# Side-chain swaps in a nanobody against a Myxococcia DUF5666 protein

The target was a DUF5666 domain-containing protein from Myxococcia, and the sequence used may represent a single domain. The site combined a hydrophobic surface formed by strands with neighboring loops rich in polar and charged residues. Every structure and outcome described here was predicted by computer, and binding was never measured.

Target sequence: MMRRLLVPLAALALTAACAKGATTAGPAKLRAVDYHPLAIGNQWTYAGRMLGQPVEKTITIQGMKEGFFADDANGLLKVDVEGLRDEKRYLLREPIMVGKTWSAVVSVASTERFEIADVGFTANTPAGSFHDCVLVRATNRADAERSLRSEWTFAPNVGIVRISITAVVNGREIPQGSLLELTSYKLAVPKP

Starting nanobody (VHH, 126 residues): EVQLQASGGGLVQAGGSLRLSCAASGRLSDRHVMAWFRQAPGKEREFVTAINWGNGDTSYTDSVKGRFTISRDNAKNTVYLEMNSLKPEDTAVYYCATGEAYLWYEPYTSERYDYWGQGTQVTVSS

The predicted pose of the binder on its target:
Amino acid sequence: MMRRLLVPLAALALTAACAKGATTAGPAKLRAVDYHPLAIGNQWTYAGRMLGQPVEKTITIQGMKEGFFADDANGLLKVDVEGLRDEKRYLLREPIMVGKTWSAVVSVASTERFEIADVGFTANTPAGSFHDCVLVRATNRADAERSLRSEWTFAPNVGIVRISITAVVNGREIPQGSLLELTSYKLAVPKP
Amino acid sequence: EVQLQASGGGLVQAGGSLRLSCAASGRLSDRHVMAWFRQAPGKEREFVTAINWGNGDTSYTDSVKGRFTISRDNAKNTVYLEMNSLKPEDTAVYYCATGEAYLWYEPYTSERYDYWGQGTQVTVSS
């Protein structure tokens, strides 16, 4: 029996399931650009629930607009020396370390406050297990008693693998059933 | 700042139709999303449908798919909700709302909508 050939736990065979093909626990210092590959043709599929409603959505980068990569869901993203951003705010900001904070004005009445809450952990999703992830947490206070808490998990060489959104009212989390997880992804092959 | 005026509610029998309107004052950008939410007596406010002001993309909660249609008229700064095949379970106060969305999932959260109109009552009798 060729069971020895089936134990290519080898760091290689595992790659079909996750970014863990690079599961070596080296001390590599990752940058914001490493946490969200941006290229035309890159595609991510998410599934889960938002406000208790089932959601399944595939997001594909289709082009460039004013220096941003433009997806087919009206999103715009780019990476610069400060981090990963959309038109309004940084979603991930350097240096990538626990306790890094930043803010963005969302409207005249509210400000989103961001924090890198965790680094270097493993996230398990339907798309696989992802090592060396980063967790960004944001709070958007709507009024004295209500806020929105958003959490993004970024995986190296993949992008966002989990999105969680919770309302917080009077300090209590209100179960909203708003959790989306990556189910599959495809990164475009670079041109020669 | 945007102000919203919702109208067009009323009493209708099951199987009937209504058209709601939501007129916006102030400028809406390509980043704005216009949405309808509803709240039945004793229930939490829930998402019904949304339309992206810039590209016209729409989304619907499952219970209204195939029965409700959201549309926009950019020249009139107005969105419409065509409600067909109405059921008693559609009875609620309907609210329109707007906010800026920069990421694909943001239209699905009520806390992202900065401006809310007055409600308009829809009552569906059996």

Residues are numbered sequentially along each chain, without an antibody numbering scheme. In each round, a script made one or more swaps in the incumbent, the best design so far, and the variant was compared with it.

## The CDR1 edge and the CDR3 core

Round 1 tested R31V in CDR1. The binder's R31 formed a salt bridge with target E87, hydrogen-bonded to the backbone of target N74 and lay against both residues. The modelled interaction became far weaker. Valine only grazed N74, and the likely cost was the loss of both polar links, which a short hydrocarbon side chain cannot make.

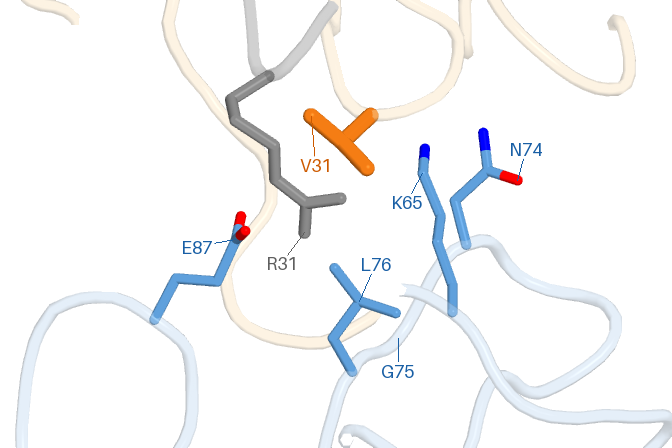
R31V (old side chain gray, new one orange) is shown with target K65, N74, L76 and E87 (blue). In every panel, a dashed line is a polar contact in that particular model; the text goes by what most predictions agree on, which may be fewer bonds.

Round 2 introduced L103F in CDR3, where the leucine rested on target L91. This swap was expected to hurt. The nanobody adopted a different pose, with phenylalanine against target I59, suggesting that the larger, rigid ring did not fit the space leucine had occupied.

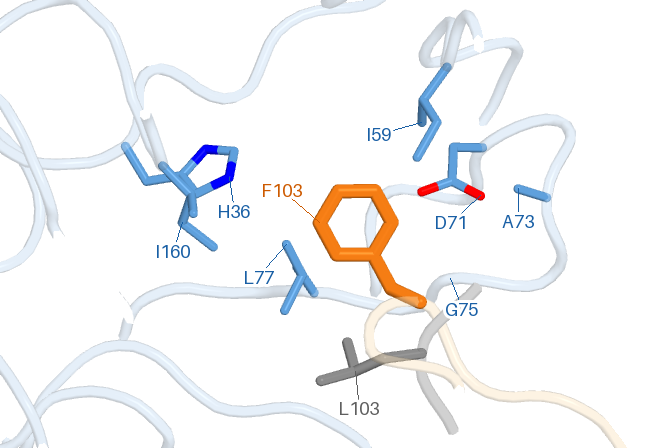
L103F is shown with target I59, A73, L77 and I160.

Round 3 combined D57R in CDR2 with Y105L in CDR3. The binder's D57 brushed target D72, while Y105 hydrogen-bonded to target W152 and packed against W152, I163 and I165. The calculation strongly disfavored the pair and gave no reliable pose. A charge reversal and a smaller hydrophobic side chain had arrived together, so neither could be singled out.

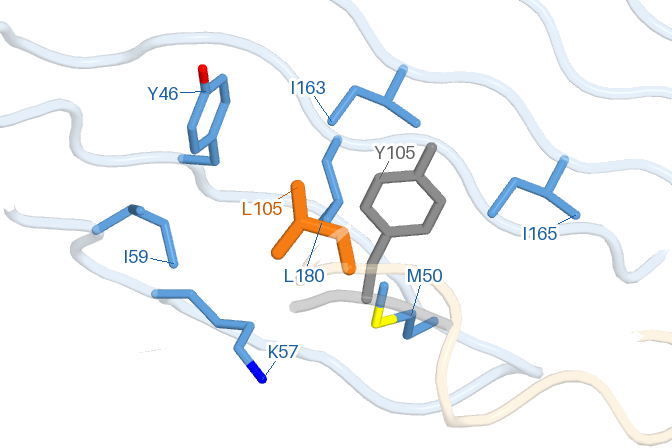
Y105L is shown with target M50, I163, I165 and L180.

In round 4, R31K replaced the arginine that linked the binder to target N74 and E87. Predicted affinity was essentially unchanged, and the starting design remained the incumbent. Lysine kept the backbone hydrogen bond and the salt bridge but lost the packing, while binder E111 gained contact with target A142. Set beside valine, this suggested that a long, positively charged hydrogen-bond donor was what mattered.

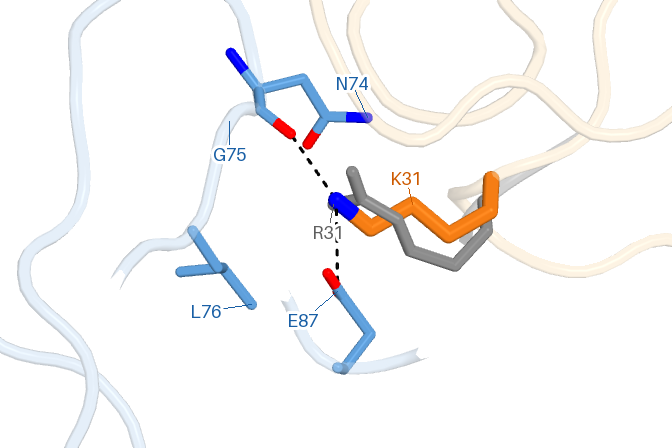
R31K is shown with target N74, G75, L76 and E87.

## CDR3 and the charged rim

Round 5 paired Y108A with R112Y, both in CDR3. The binder's Y108 lay on target M50, and its R112 formed a salt bridge with target E112 while sitting near the like charge of target R89. The result was a large predicted loss, with no dependable pose. Removing either the ring or the ion pair could have been responsible.

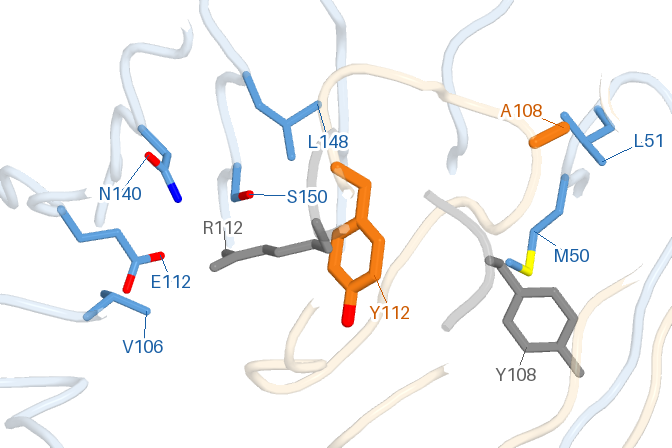
Y108A and R112Y are shown with target M50, L51, E112 and N140.

Round 6 made L103P, replacing the leucine that touched target L91. The swap was expected to reduce affinity sharply, and the nanobody could not be placed with confidence. Proline has less reach, lacks a backbone NH and restricts the main chain, so it may have disturbed both the packing and the shape of CDR3.

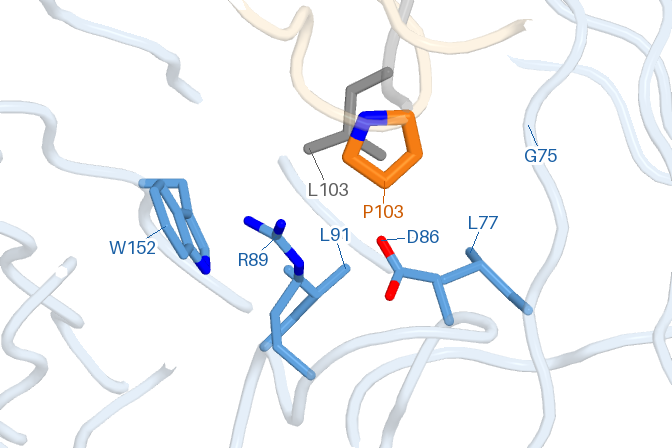
L103P is shown with target L77, R89, L91 and W152.

In round 7, E106D shortened the CDR3 side chain that formed a salt bridge with target R89. Although the charge was conserved, the modelled interaction was much weaker. The pose changed, and aspartate lay against target L148 with no bridge to R89. The extra methylene of glutamate was probably needed to bring the charges together.

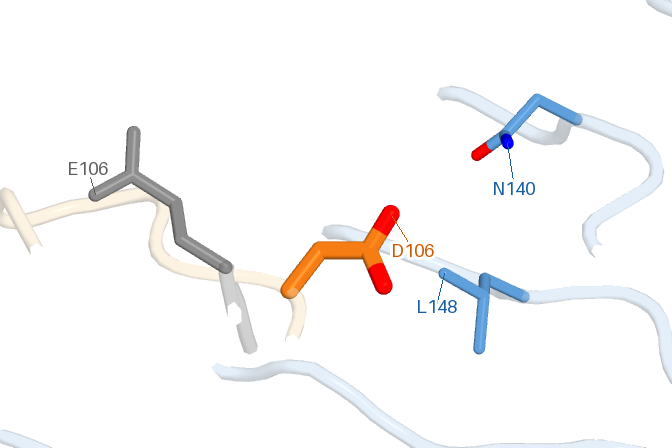
E106D is shown with target N140 and L148, with the two models superposed.

Round 8 tested R31E, reversing the charge of the binder residue that engaged target E87 and the N74 backbone. It was heavily disfavored by the calculation, which found no convincing pose. Glutamate would be expected to repel E87, and its side chain could not donate the hydrogen bond that arginine and lysine had both supplied.

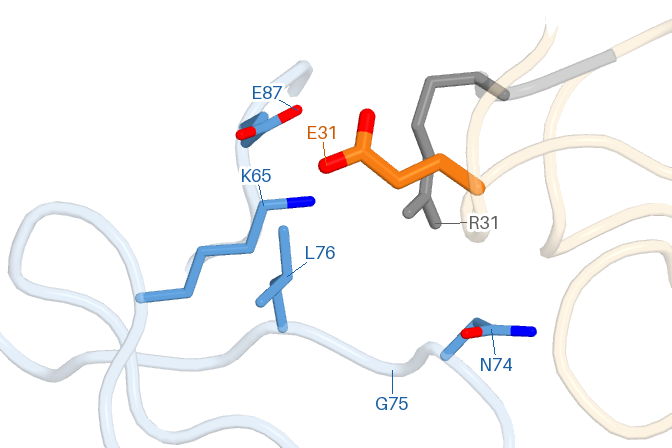
R31E is shown with target K65, N74, L76 and E87.

Round 9 brought R112D and D114F into CDR3. The binder's R112 paired with target E112 near target R89, whereas D114 made only glancing contact with target S107. Together the swaps were expected to hurt badly, and the pose became uncertain. Both variants lacking R112 gave up its salt bridge, a plausible shared cause, but each also carried a second swap.

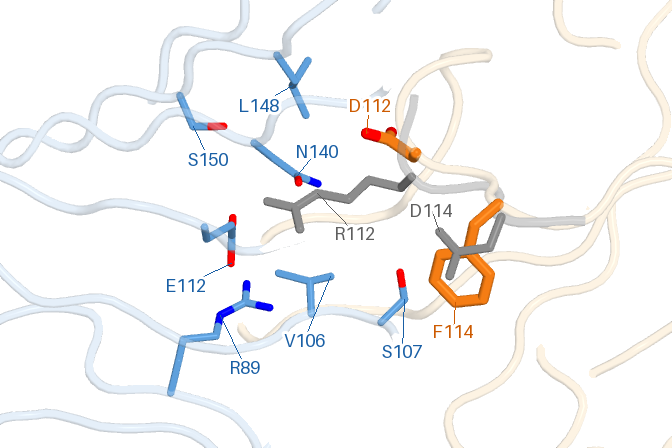
R112D and D114F are shown with target R89, S107, E112 and N140, with the two models superposed.

Round 10 joined W104T to E111D. The binder's W104 spread across target Y46, V55, K57, I59 and L180, and E111 touched target L148. A large loss was predicted, again without a trustworthy pose. Threonine could cover little of the surface occupied by an indole ring, which offered a likely explanation, although the effect of shortening E111 was not separated.

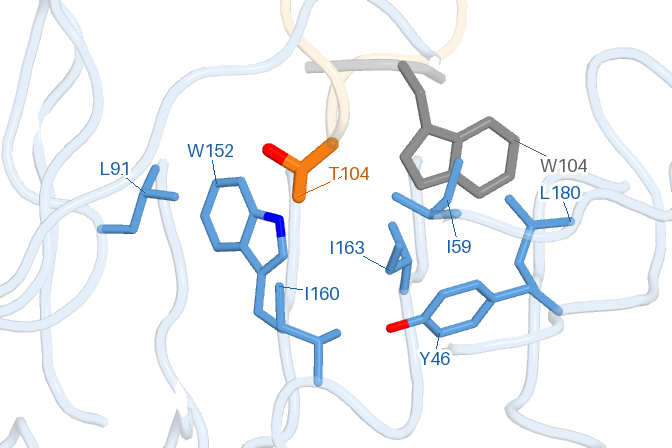
W104T is shown with target Y46, I59, W152 and L180, with the two models superposed.

Round 11 put L103E at the binder's contact with target L91. Modelled binding was far weaker, and no pose was well defined. Burying a carboxylate against a hydrophobic residue probably carried a desolvation cost. With phenylalanine and proline also disfavored, the position appeared sensitive to both shape and polarity.

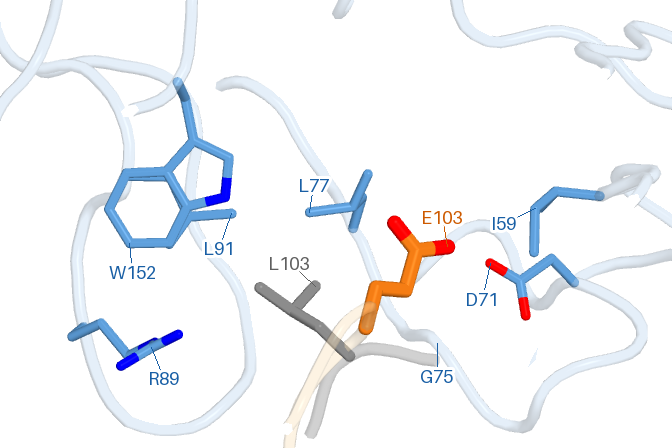
L103E is shown with target I59, L77, R89 and L91.

Round 12 combined R31K, at the contact with target N74 and E87, with E106R, at the salt bridge to target R89. The pair was expected to reduce affinity greatly and yielded no reliable pose. Because R31K alone had been neutral, E106R was the likely cause, as it would set one arginine against another. The starting design was still the incumbent.

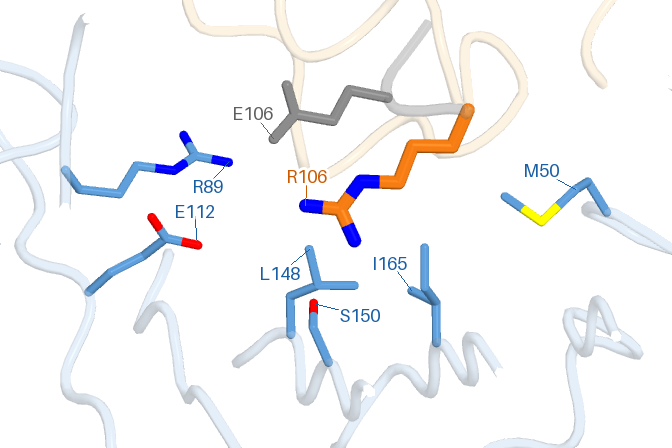
E106R is shown with target M50, R89, E112 and L148, with the two models superposed.

## The hydrophobic surface and the loop around target N74

Round 13 introduced A101L and Y105W in CDR3. The binder's A101 had no persistent target contact, while Y105 hydrogen-bonded to target W152 and packed against W152, I163 and I165. The modelled interaction grew stronger, and the double variant became the incumbent.

Tryptophan gave up the hydrogen bond but added target I160 to the packing, and L101 made no lasting contact. Elsewhere, binder E111 reached target A142, while D30 lost its backbone hydrogen bond to target N74 and R31 its packing there. Wider hydrophobic coverage may have helped, but so might an effect of L101 on the loop's shape.

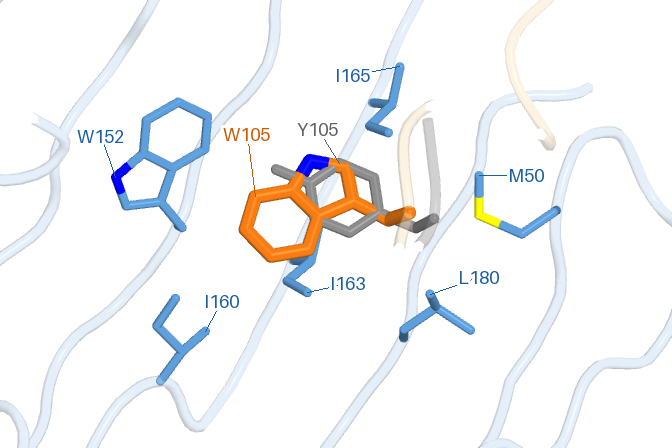
Y105W is shown with target W152, I160, I163 and I165.

Round 14 tried R31Y in this new background, where the arginine still paired with target E87 and bonded to the target N74 backbone. The calculation predicted a steep loss. In an altered pose, tyrosine hydrogen-bonded to the backbone of target D72 and lay on target A73. These contacts apparently could not replace the salt bridge, consistent with the earlier preference for a positive charge.

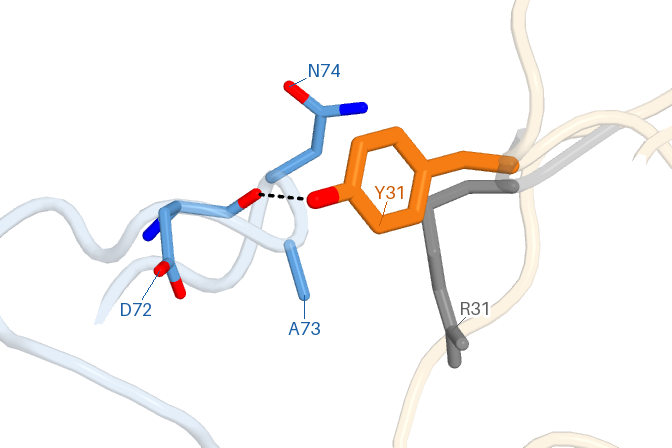
R31Y is shown with target D72, A73 and N74, with the two models superposed.

Round 15 made P107R at a CDR3 proline that had no consistent contact with the target. The swap was expected to enhance affinity and was carried forward.

Arginine hydrogen-bonded to the backbone of target A73, despite approaching the like charge of target K57. Binder D30 regained its bond to target N74, and binder N55 packed against N74 and bonded to the target D72 backbone, while D114 lost a hydrogen bond to target S107. A firmer hold on the target's D72–N74 loop probably outweighed the repulsion.

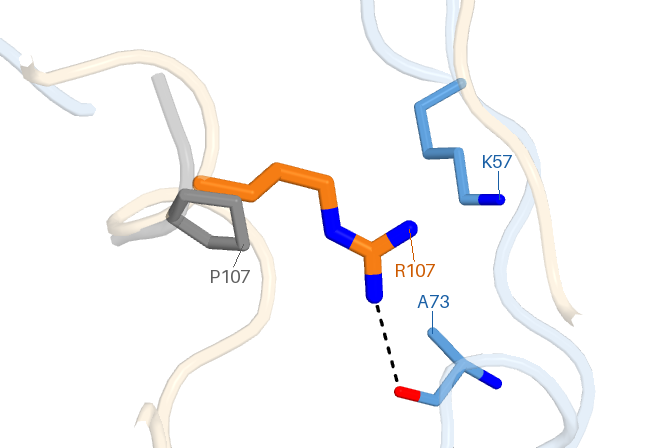
P107R is shown with target K57 and A73.

In round 16, N52A trimmed a CDR2 asparagine that both hydrogen-bonded to and packed against target N74. The calculation favored it, making this variant the incumbent.

Alanine kept only the packing, but binder R31 gained a hydrogen bond to N74. Binder D30 formed a salt bridge with target K65, whose charge also came near R31. Some contacts were lost: binder E46 no longer packed against target Q53, nor W104 against target I163, and D62 lost a backbone bond to target P54. The smaller side chain may have let CDR1 settle better, although the contacts did not fully explain the predicted gain.

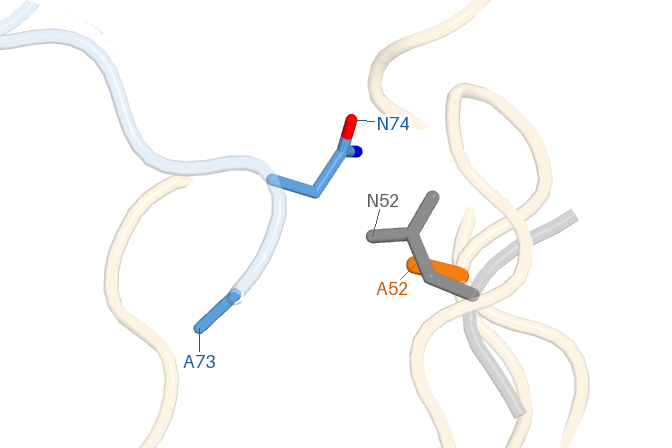
N52A is shown with target A73 and N74.

Round 17 tested W105L, replacing the tryptophan that now touched target W152, I160 and I163. The swap was expected neither to help nor to hurt appreciably, and the incumbent was retained.

Leucine kept W152 and I163 but lost I160. Binder L103 gained target W152, and W104 gained target V55 and A73, while the binder's E46, L103 and R112 lost contacts with target Q53, R89 and N140, respectively. Neighboring side chains thus seemed able to compensate for the missing ring. This cast suspicion on D57R in round 3, although the backgrounds differed.

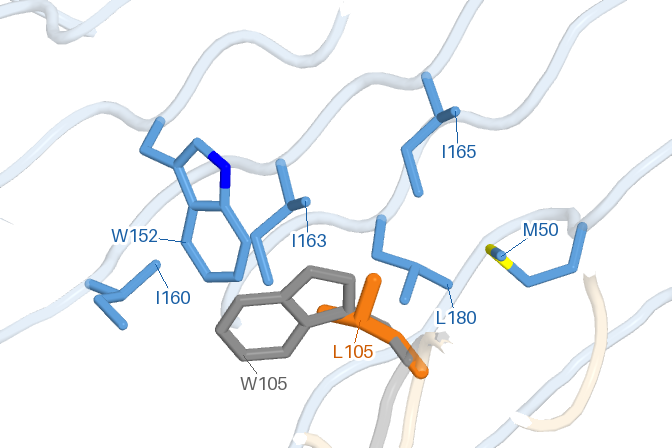
W105L is shown with target W152, I160, I163 and I165.

## The complete interface

The best design came from round 16 and carried N52A, A101L, Y105W and P107R. Its interface was modelled with confidence, and the calculation favored it over the starting design by a wide margin.

Final sequence: EVQLQASGGGLVQAGGSLRLSCAASGRLSDRHVMAWFRQAPGKEREFVTAIAWGNGDTSYTDSVKGRFTISRDNAKNTVYLEMNSLKPEDTAVYYCATGELYLWWERYTSERYDYWGQGTQVTVSS

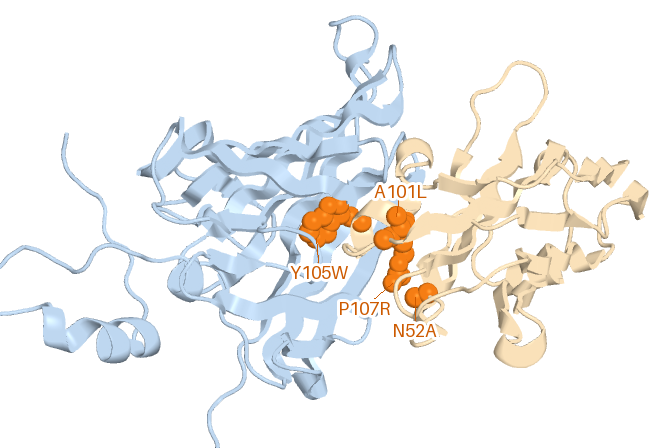
The whole final complex is shown with the target pale blue, the binder pale orange and the side chains that differ from the start as orange spheres.

The predictions favored a hydrophobic CDR3 core flanked by well-placed charges. Binder position 103 preferred leucine against target L91 over a ring, a proline or an acid. W104 covered target Y46, K57, I59 and L180, and Y108 covered target M50 and V55, though each was replaced only alongside another swap. Position 105 accepted either tryptophan or leucine against target W152 and I163.

At the rim, the calculation favored arginine or lysine at binder position 31, facing target E87 and N74, and a full-length glutamate at 106, facing target R89. It also supported keeping binder R112 opposite target E112, on evidence from paired swaps only. Along the target's D72–N74 loop, it preferred a small residue at binder position 52 and an arginine at 107 that could reach the backbone. The predictions argued chiefly against removing, reversing or shortening the charged side chains in the established salt bridges, and against placing a charge in the hydrophobic core.